Interviewer: The target is a DUF4296 domain-containing protein from Psychroflexus.

Target sequence: MRSYIFVVVFVLIFTSCQDLKTPKKPNPLLSPAKMEAILTDLVVLDAMISVNNFRIDNLQISLPDFIYEKHDIDSANLAKNIEYYNSLYEQNTEIYENVKTNIEKIKQRVEEKRRKIDSTERIKKELNREKDSLNRK

Starting minibinder: SPDDKPVGEMTREELIEEMARLYGKPYSEMTGKDKIRVGIKPGVKIEELSYEFLEFVVFLLILLN

Here is the predicted structure of the unmutated complex.
Amino acid sequence: MRSYIFVVVFVLIFTSCQDLKTPKKPNPLLSPAKMEAILTDLVVLDAMISVNNFRIDNLQISLPDFIYEKHDIDSANLAKNIEYYNSLYEQNTEIYENVKTNIEKIKQRVEEKRRKIDSTERIKKELNREKDSLNRK
Amino acid sequence: SPDDKPVGEMTREELIEEMARLYGKPYSEMTGKDKIRVGIKPGVKIEELSYEFLEFVVFLLILLN
């Protein structure tokens, strides 16, 4: 008789201690594709600021606000969505793998656009050198 | 279609025109919200934009499109 009491109490303890919180969905909830696009844009912006020794001019600059306006979000909502997806390990991993893929595509665009720019610039510089040579004769 | 002219070889006027083309609206018609969407504070006049900032914005818009 008393062993059944311990078994019942043990079962009740297990059933009452299960606090499986479903993560709170932010409002608005951003789709995984939207998250990927926003995070990609923020990474590209950060990289460009870092490599250009960019001086923030208080009259000109509204960074990263232009990314937020482009996507119709604010920083508070983005932070809540990041927190939400961080609680969803498998989905969060997929989002960040897709962001890395997007960055590789953008690196190809940088290489293509830079190579065209460098080639055109070299040609113009060489033509100018040849032109200046003619003036010395 | 736009020229393949390098962003670094563009004049100030060419950069302003390219920014407008990439965004889809001339700067004179941009609202404060439009200006934010190209990285500019509302109320900033065209003559207040530095050449270095215009070059940065144009290249950024190319990469994000």

Designer: Every structure and effect described here is computed by a prediction model, not measured.

Interviewer: The first trial changes the binder's third helix: F to M at position 53, F to W at position 59 and L to K at position 60. What do the old residues touch?

Designer: F53 rests on the target's F54, Q60 and I61, F59 on its M48 and K113, and L60 on its L45, M48 and F66. The predicted effect is negative, with no reliable placement of the binder. Lysine may suit that oily patch poorly, but the three substitutions cannot be separated.

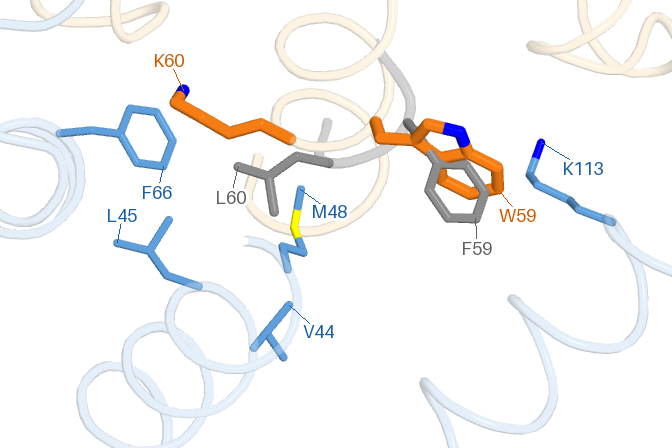
L to K at position 60 and F to W at position 59 near target L45, M48, F66 and K113, with old side chains gray, new ones orange and target residues blue. Only one of the repeated predictions is pictured each time, with dashes for its possible hydrogen bonds; some don't hold up in repeat predictions, and the text doesn't count them.

Interviewer: What about V to F at position 38, F to Y at position 53 and L to M at position 60? V38, in the second helix, only grazes target F66.

Designer: Computed binding goes down, and the docking is again uncertain, so no contacts identify a cause.

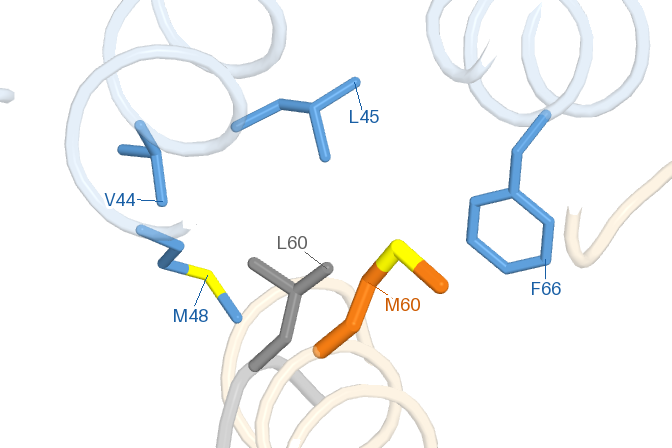
L to M at position 60, with target V44, L45, M48 and F66.

Interviewer: And F to R at position 59 alone, beside target M48 and K113?

Designer: That is a predicted loss, without a dependable pose. Arginine probably offers methionine a poorer packing partner while bringing positive charge near a lysine.

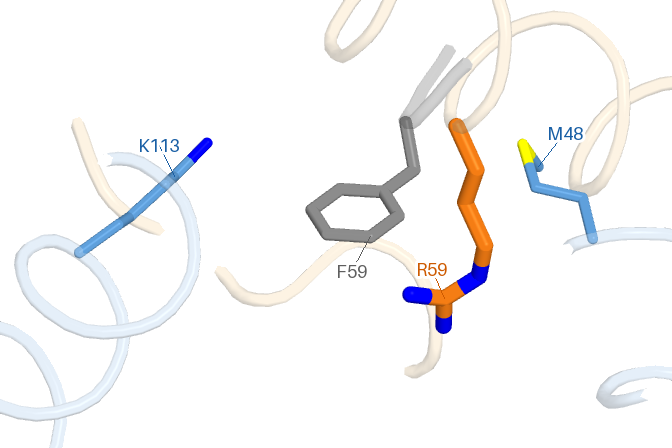
F to R at position 59, with target M48 and K113.

Interviewer: Binder F56, also in the third helix, lies against target M48, I49 and N52. What does F to Q at position 56 do?

Designer: The variant is expected to be a much weaker binder and cannot be placed with confidence. A polar amide is likely a poor replacement for a ring covering nonpolar side chains.

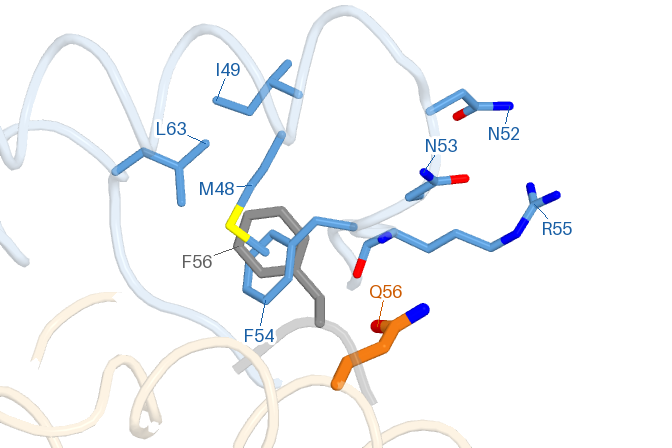
F to Q at position 56, with target M48, I49, N52 and F54.

Interviewer: How about F to I at position 53, facing target F54, Q60 and I61?

Designer: Computed binding stays about level, so the starting design remains the running best. Isoleucine keeps target Q60 and I61 but loses F54, suggesting that the aromatic ring is dispensable.

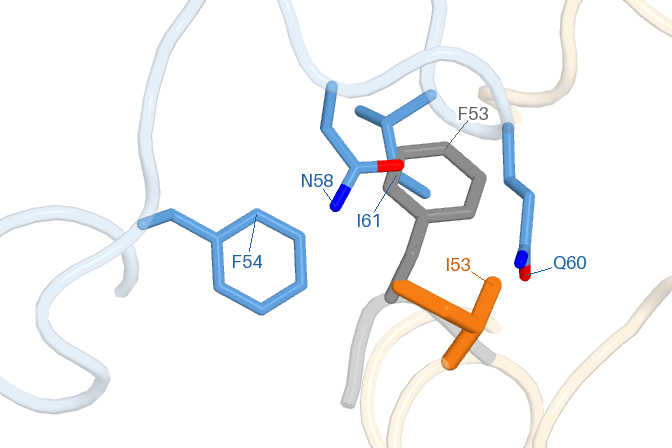
F to I at position 53, with target F54, N58, Q60 and I61.

Interviewer: And F to Q at position 53, against that same target loop?

Designer: This is a predicted gain and becomes the running best. Q53 lies against target F54 and L59 and hydrogen bonds to N58 and the backbone of R55. The binder's G39 and K41 also switch backbone partners. The target loop exposes polar groups, which an amide can plausibly satisfy where phenylalanine and isoleucine cannot.

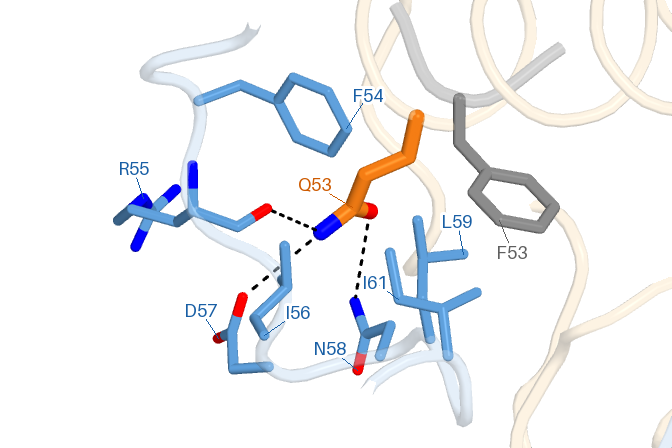
F to Q at position 53, with target F54, R55, N58 and L59.

Interviewer: From there, take P to M at position 6, G to Q at position 39 and Q to F at position 53. Binder P6 now has no lasting target contact, loop residue G39 pairs its backbone with target Q60, and Q53 makes those hydrogen bonds.

Designer: Computed binding falls sharply, and no trustworthy pose emerges. Removing the amide may contribute, as may losing glycine's flexibility, but neither is tested alone here.

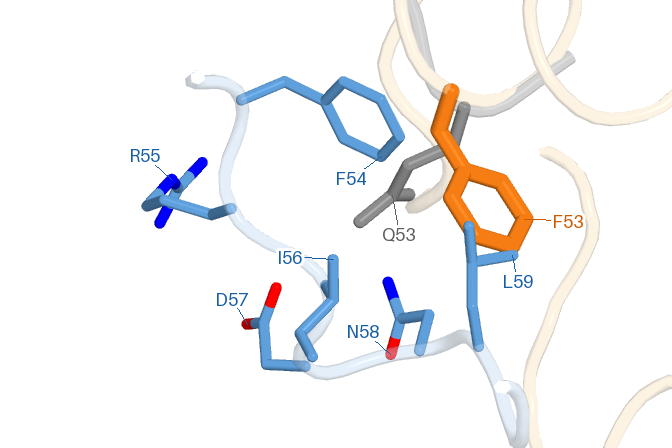
Q to F at position 53, laid onto the earlier design's pose, with target F54, R55, N58 and L59.

Interviewer: In the running best, F56 touches target M48, N52, F54, L59 and I61. What happens with F to K at position 56?

Designer: There is a large predicted loss. The binder shifts, and lysine keeps only target N52 and F54. Together with the glutamine result, this suggests the site needs a nonpolar side chain.

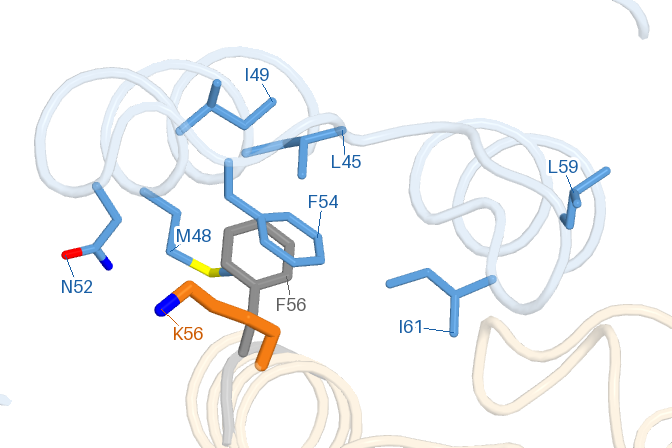
F to K at position 56, with target M48, N52, F54, L59 and I61.

Interviewer: What of L to I at position 54, a third-helix residue with no persistent target contact?

Designer: The predicted effect is negative. Isoleucine makes no lasting contact either, yet the binder moves. The contacts don't explain the loss, though branching near the backbone could disturb the helix or its packing.

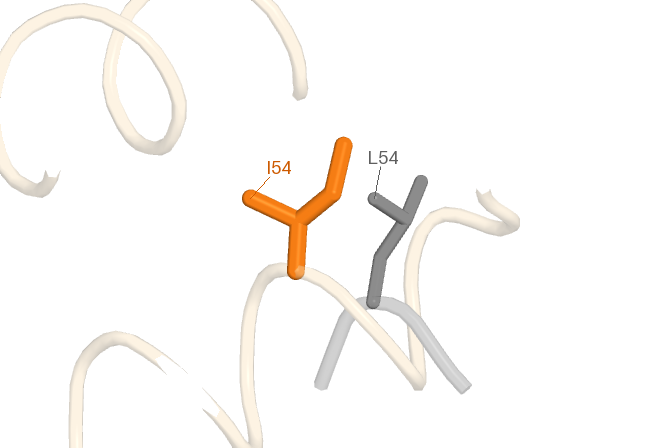
L to I at position 54, with no target residue close enough to be drawn.

Interviewer: Next come R to K at position 37, F to I at position 56 and L to Y at position 60. Binder R37 forms a salt bridge with target E69, F56 covers the patch around M48, and L60 meets L45, M48 and F66.

Designer: This combination is expected to be a weaker binder. In a shifted pose, K37 loses the salt bridge, I56 reaches only target N52 and F54, and Y60 trades target L45 for L63. Any of these could cost binding, and new bonds to target K116 apparently don't compensate.

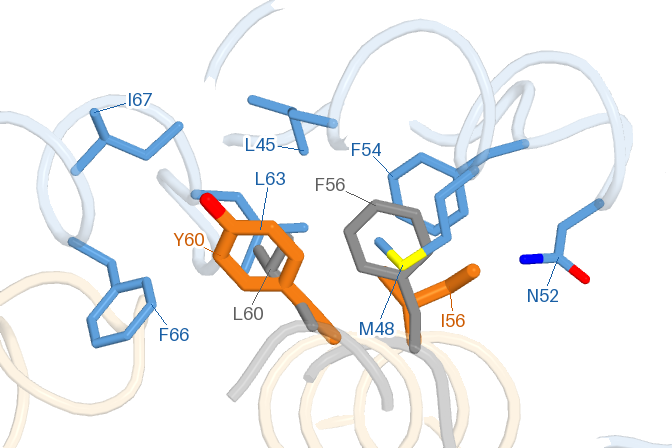
F to I at position 56 and L to Y at position 60, with target L45, M48, N52, F54, L63 and F66.

Interviewer: And L to R at position 49, in a binder loop that just brushes target N58 and L59?

Designer: Computed binding drops. Arginine only skims target I61, the pose changes, and binder I36 leaves target D65. The charge finds no partner on the target, but such light contacts leave the cause unclear.

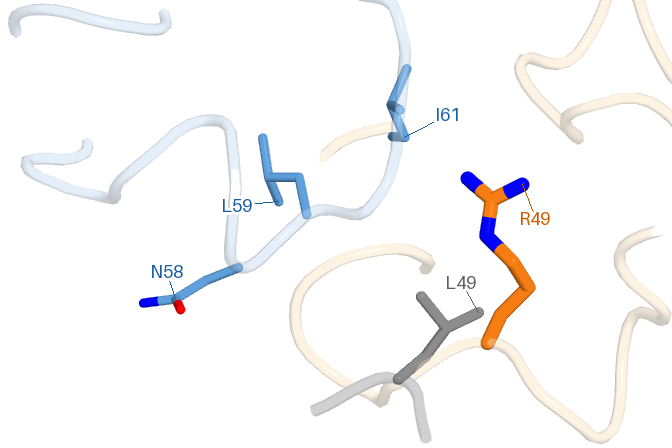
L to R at position 49, with target N58, L59 and I61.

Interviewer: At the end of the third helix, L64 touches target D41, V44 and F66, and its backbone hydrogen bonds to K70. What does L to F at position 64 do?

Designer: It is expected to be a stronger binder and becomes the running best. F64 gives up the K70 bond but adds target L45, M48 and I67, probably filling the hydrophobic groove more fully. The binder also shifts, so its D3 and V7 bond to target K116 and its D4 pairs with target R115.

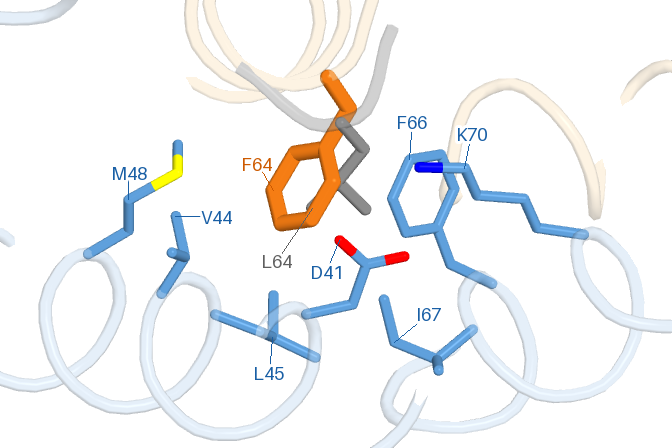
L to F at position 64, with target D41, V44, L45, M48, F66, I67 and K70.

Interviewer: Now consider Q to L at position 53, F to L at position 59 and F to L at position 64. In this pose Q53 hydrogen bonds to target Q60, F59 rests on target I117, and F64 sits in that groove.

Designer: Predicted binding is essentially unchanged, so the running best stays. L53 touches target Q60 and I61 without hydrogen bonding, L59 keeps target I117, and L64 covers less of the groove but regains the K70 bond. Opposing effects may cancel.

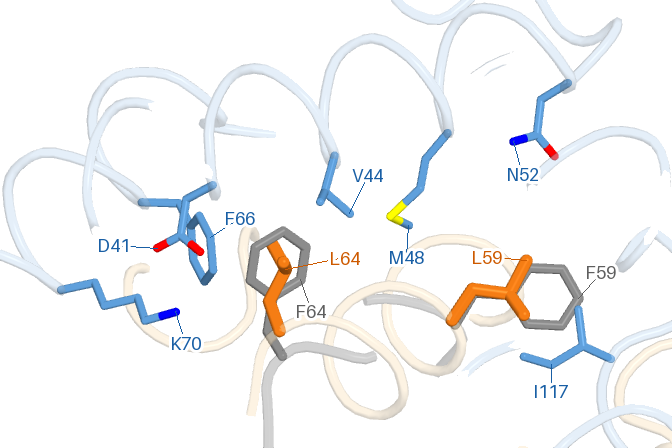
F to L at positions 59 and 64, with target D41, V44, F66, K70 and I117.

Interviewer: What about V to A at position 38, which has only a glancing contact with target F66?

Designer: The predicted effect is strongly negative. Alanine has no lasting target contact, and binder F56 loses target N52. That hardly accounts for so large a drop; valine may instead support the binder's own fold.

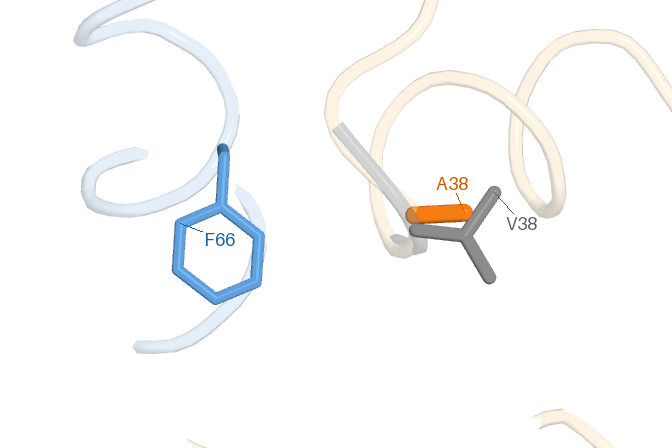
V to A at position 38, with target F66.

Interviewer: Take Y to F at position 27, F to L at position 59 and F to L at position 64. Loop residue Y27 has no regular target contact, while F59 meets target I117 and F64 occupies the groove.

Designer: Computed binding goes up, making this the running best. F27 also stays off the target, L59 holds target I117, and L64 touches target D41, V44, L45 and F66 and bonds to K70. Binder K41 and Q53 gain hydrogen bonds to target N58. Unlike the earlier trial with these leucines, this one keeps Q53 and changes position 27, so either difference could matter.

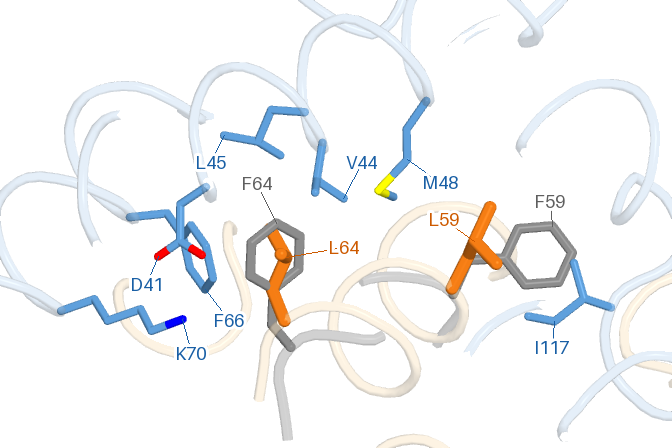
F to L at positions 59 and 64, with target D41, V44, L45, F66, K70 and I117.

Interviewer: How do E to P at position 18, L to F at position 60 and L to A at position 63 fare? E18, in the first helix, forms a salt bridge with target K116. Both leucines touch target M48, and L60 also meets F66.

Designer: They bring a steep predicted loss, with no credible docking. Proline removes the charge and may break the helix, phenylalanine may crowd its site, and alanine offers less packing. Their shares are unknown.

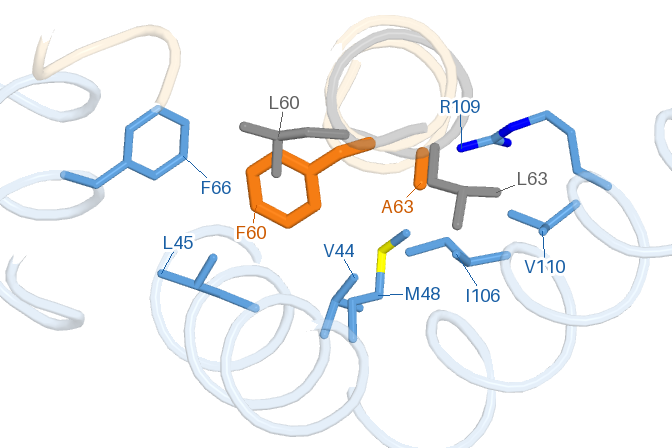
L to A at position 63 and L to F at position 60, with target V44, L45, M48 and F66.

Interviewer: And Q to L at position 53 alone? Q53 now touches target F54 and I61 and hydrogen bonds to N58 and Q60.

Designer: That variant is expected to be a weaker binder. Leucine rests on target Q60 and I61 but loses F54 and the hydrogen bonds. With similar size and no amide, it supports the inference that polar bonding matters here.

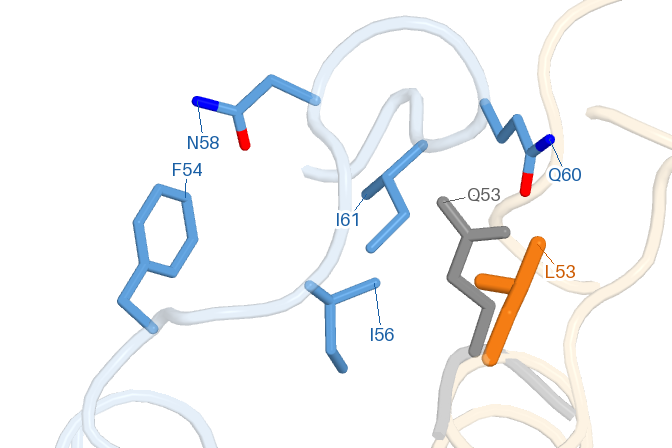
Q to L at position 53, with target F54, N58, Q60 and I61.

Interviewer: Which design comes out best overall?

Designer: The one carrying Y to F at position 27, F to Q at position 53 and F to L at position 59, with position 64 back at leucine. It is expected to be a much stronger binder than the start, and its interface is confidently predicted.

Final sequence: SPDDKPVGEMTREELIEEMARLYGKPFSEMTGKDKIRVGIKPGVKIEELSYEQLEFVVLLLILLN

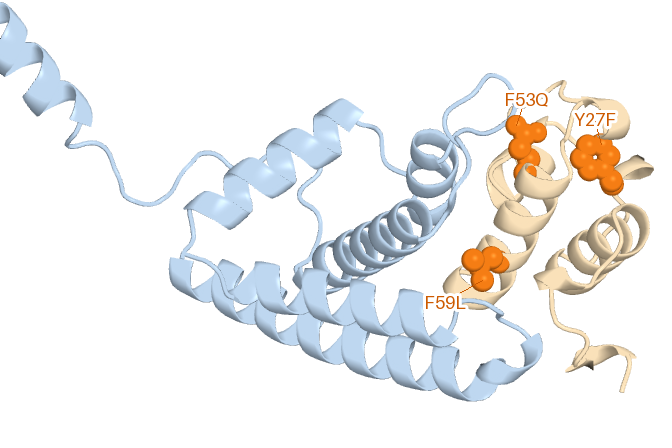
The whole final complex, with the target pale blue, the binder pale orange and side chains that differ from the start as orange spheres.

Interviewer: What does this target want from a binder?

Designer: The predictions favor a nonpolar helix face, with binder F56, L60, L63 and L64 covering the target surface around V44, L45, M48 and F66. Position 56 does best as phenylalanine, position 64 accepts leucine or phenylalanine, and position 59 accommodates either beside target I117. The leucines at 60 and 63 are never changed alone, so their case is less certain.

Beside that face, the predictions favor glutamine at position 53, bonding to the target loop at N58 and Q60. The best model also has backbone bonds from binder G39 and K41 to that loop, and salt bridges from binder R37 to target E69 and from binder E18 to target K116.

They disfavor glutamine or lysine at binder position 56, arginine at 49 or 59, and swapping Q53 for leucine. Even residues with little target contact deserve care, since alanine at 38 and isoleucine at 54 both lower computed binding.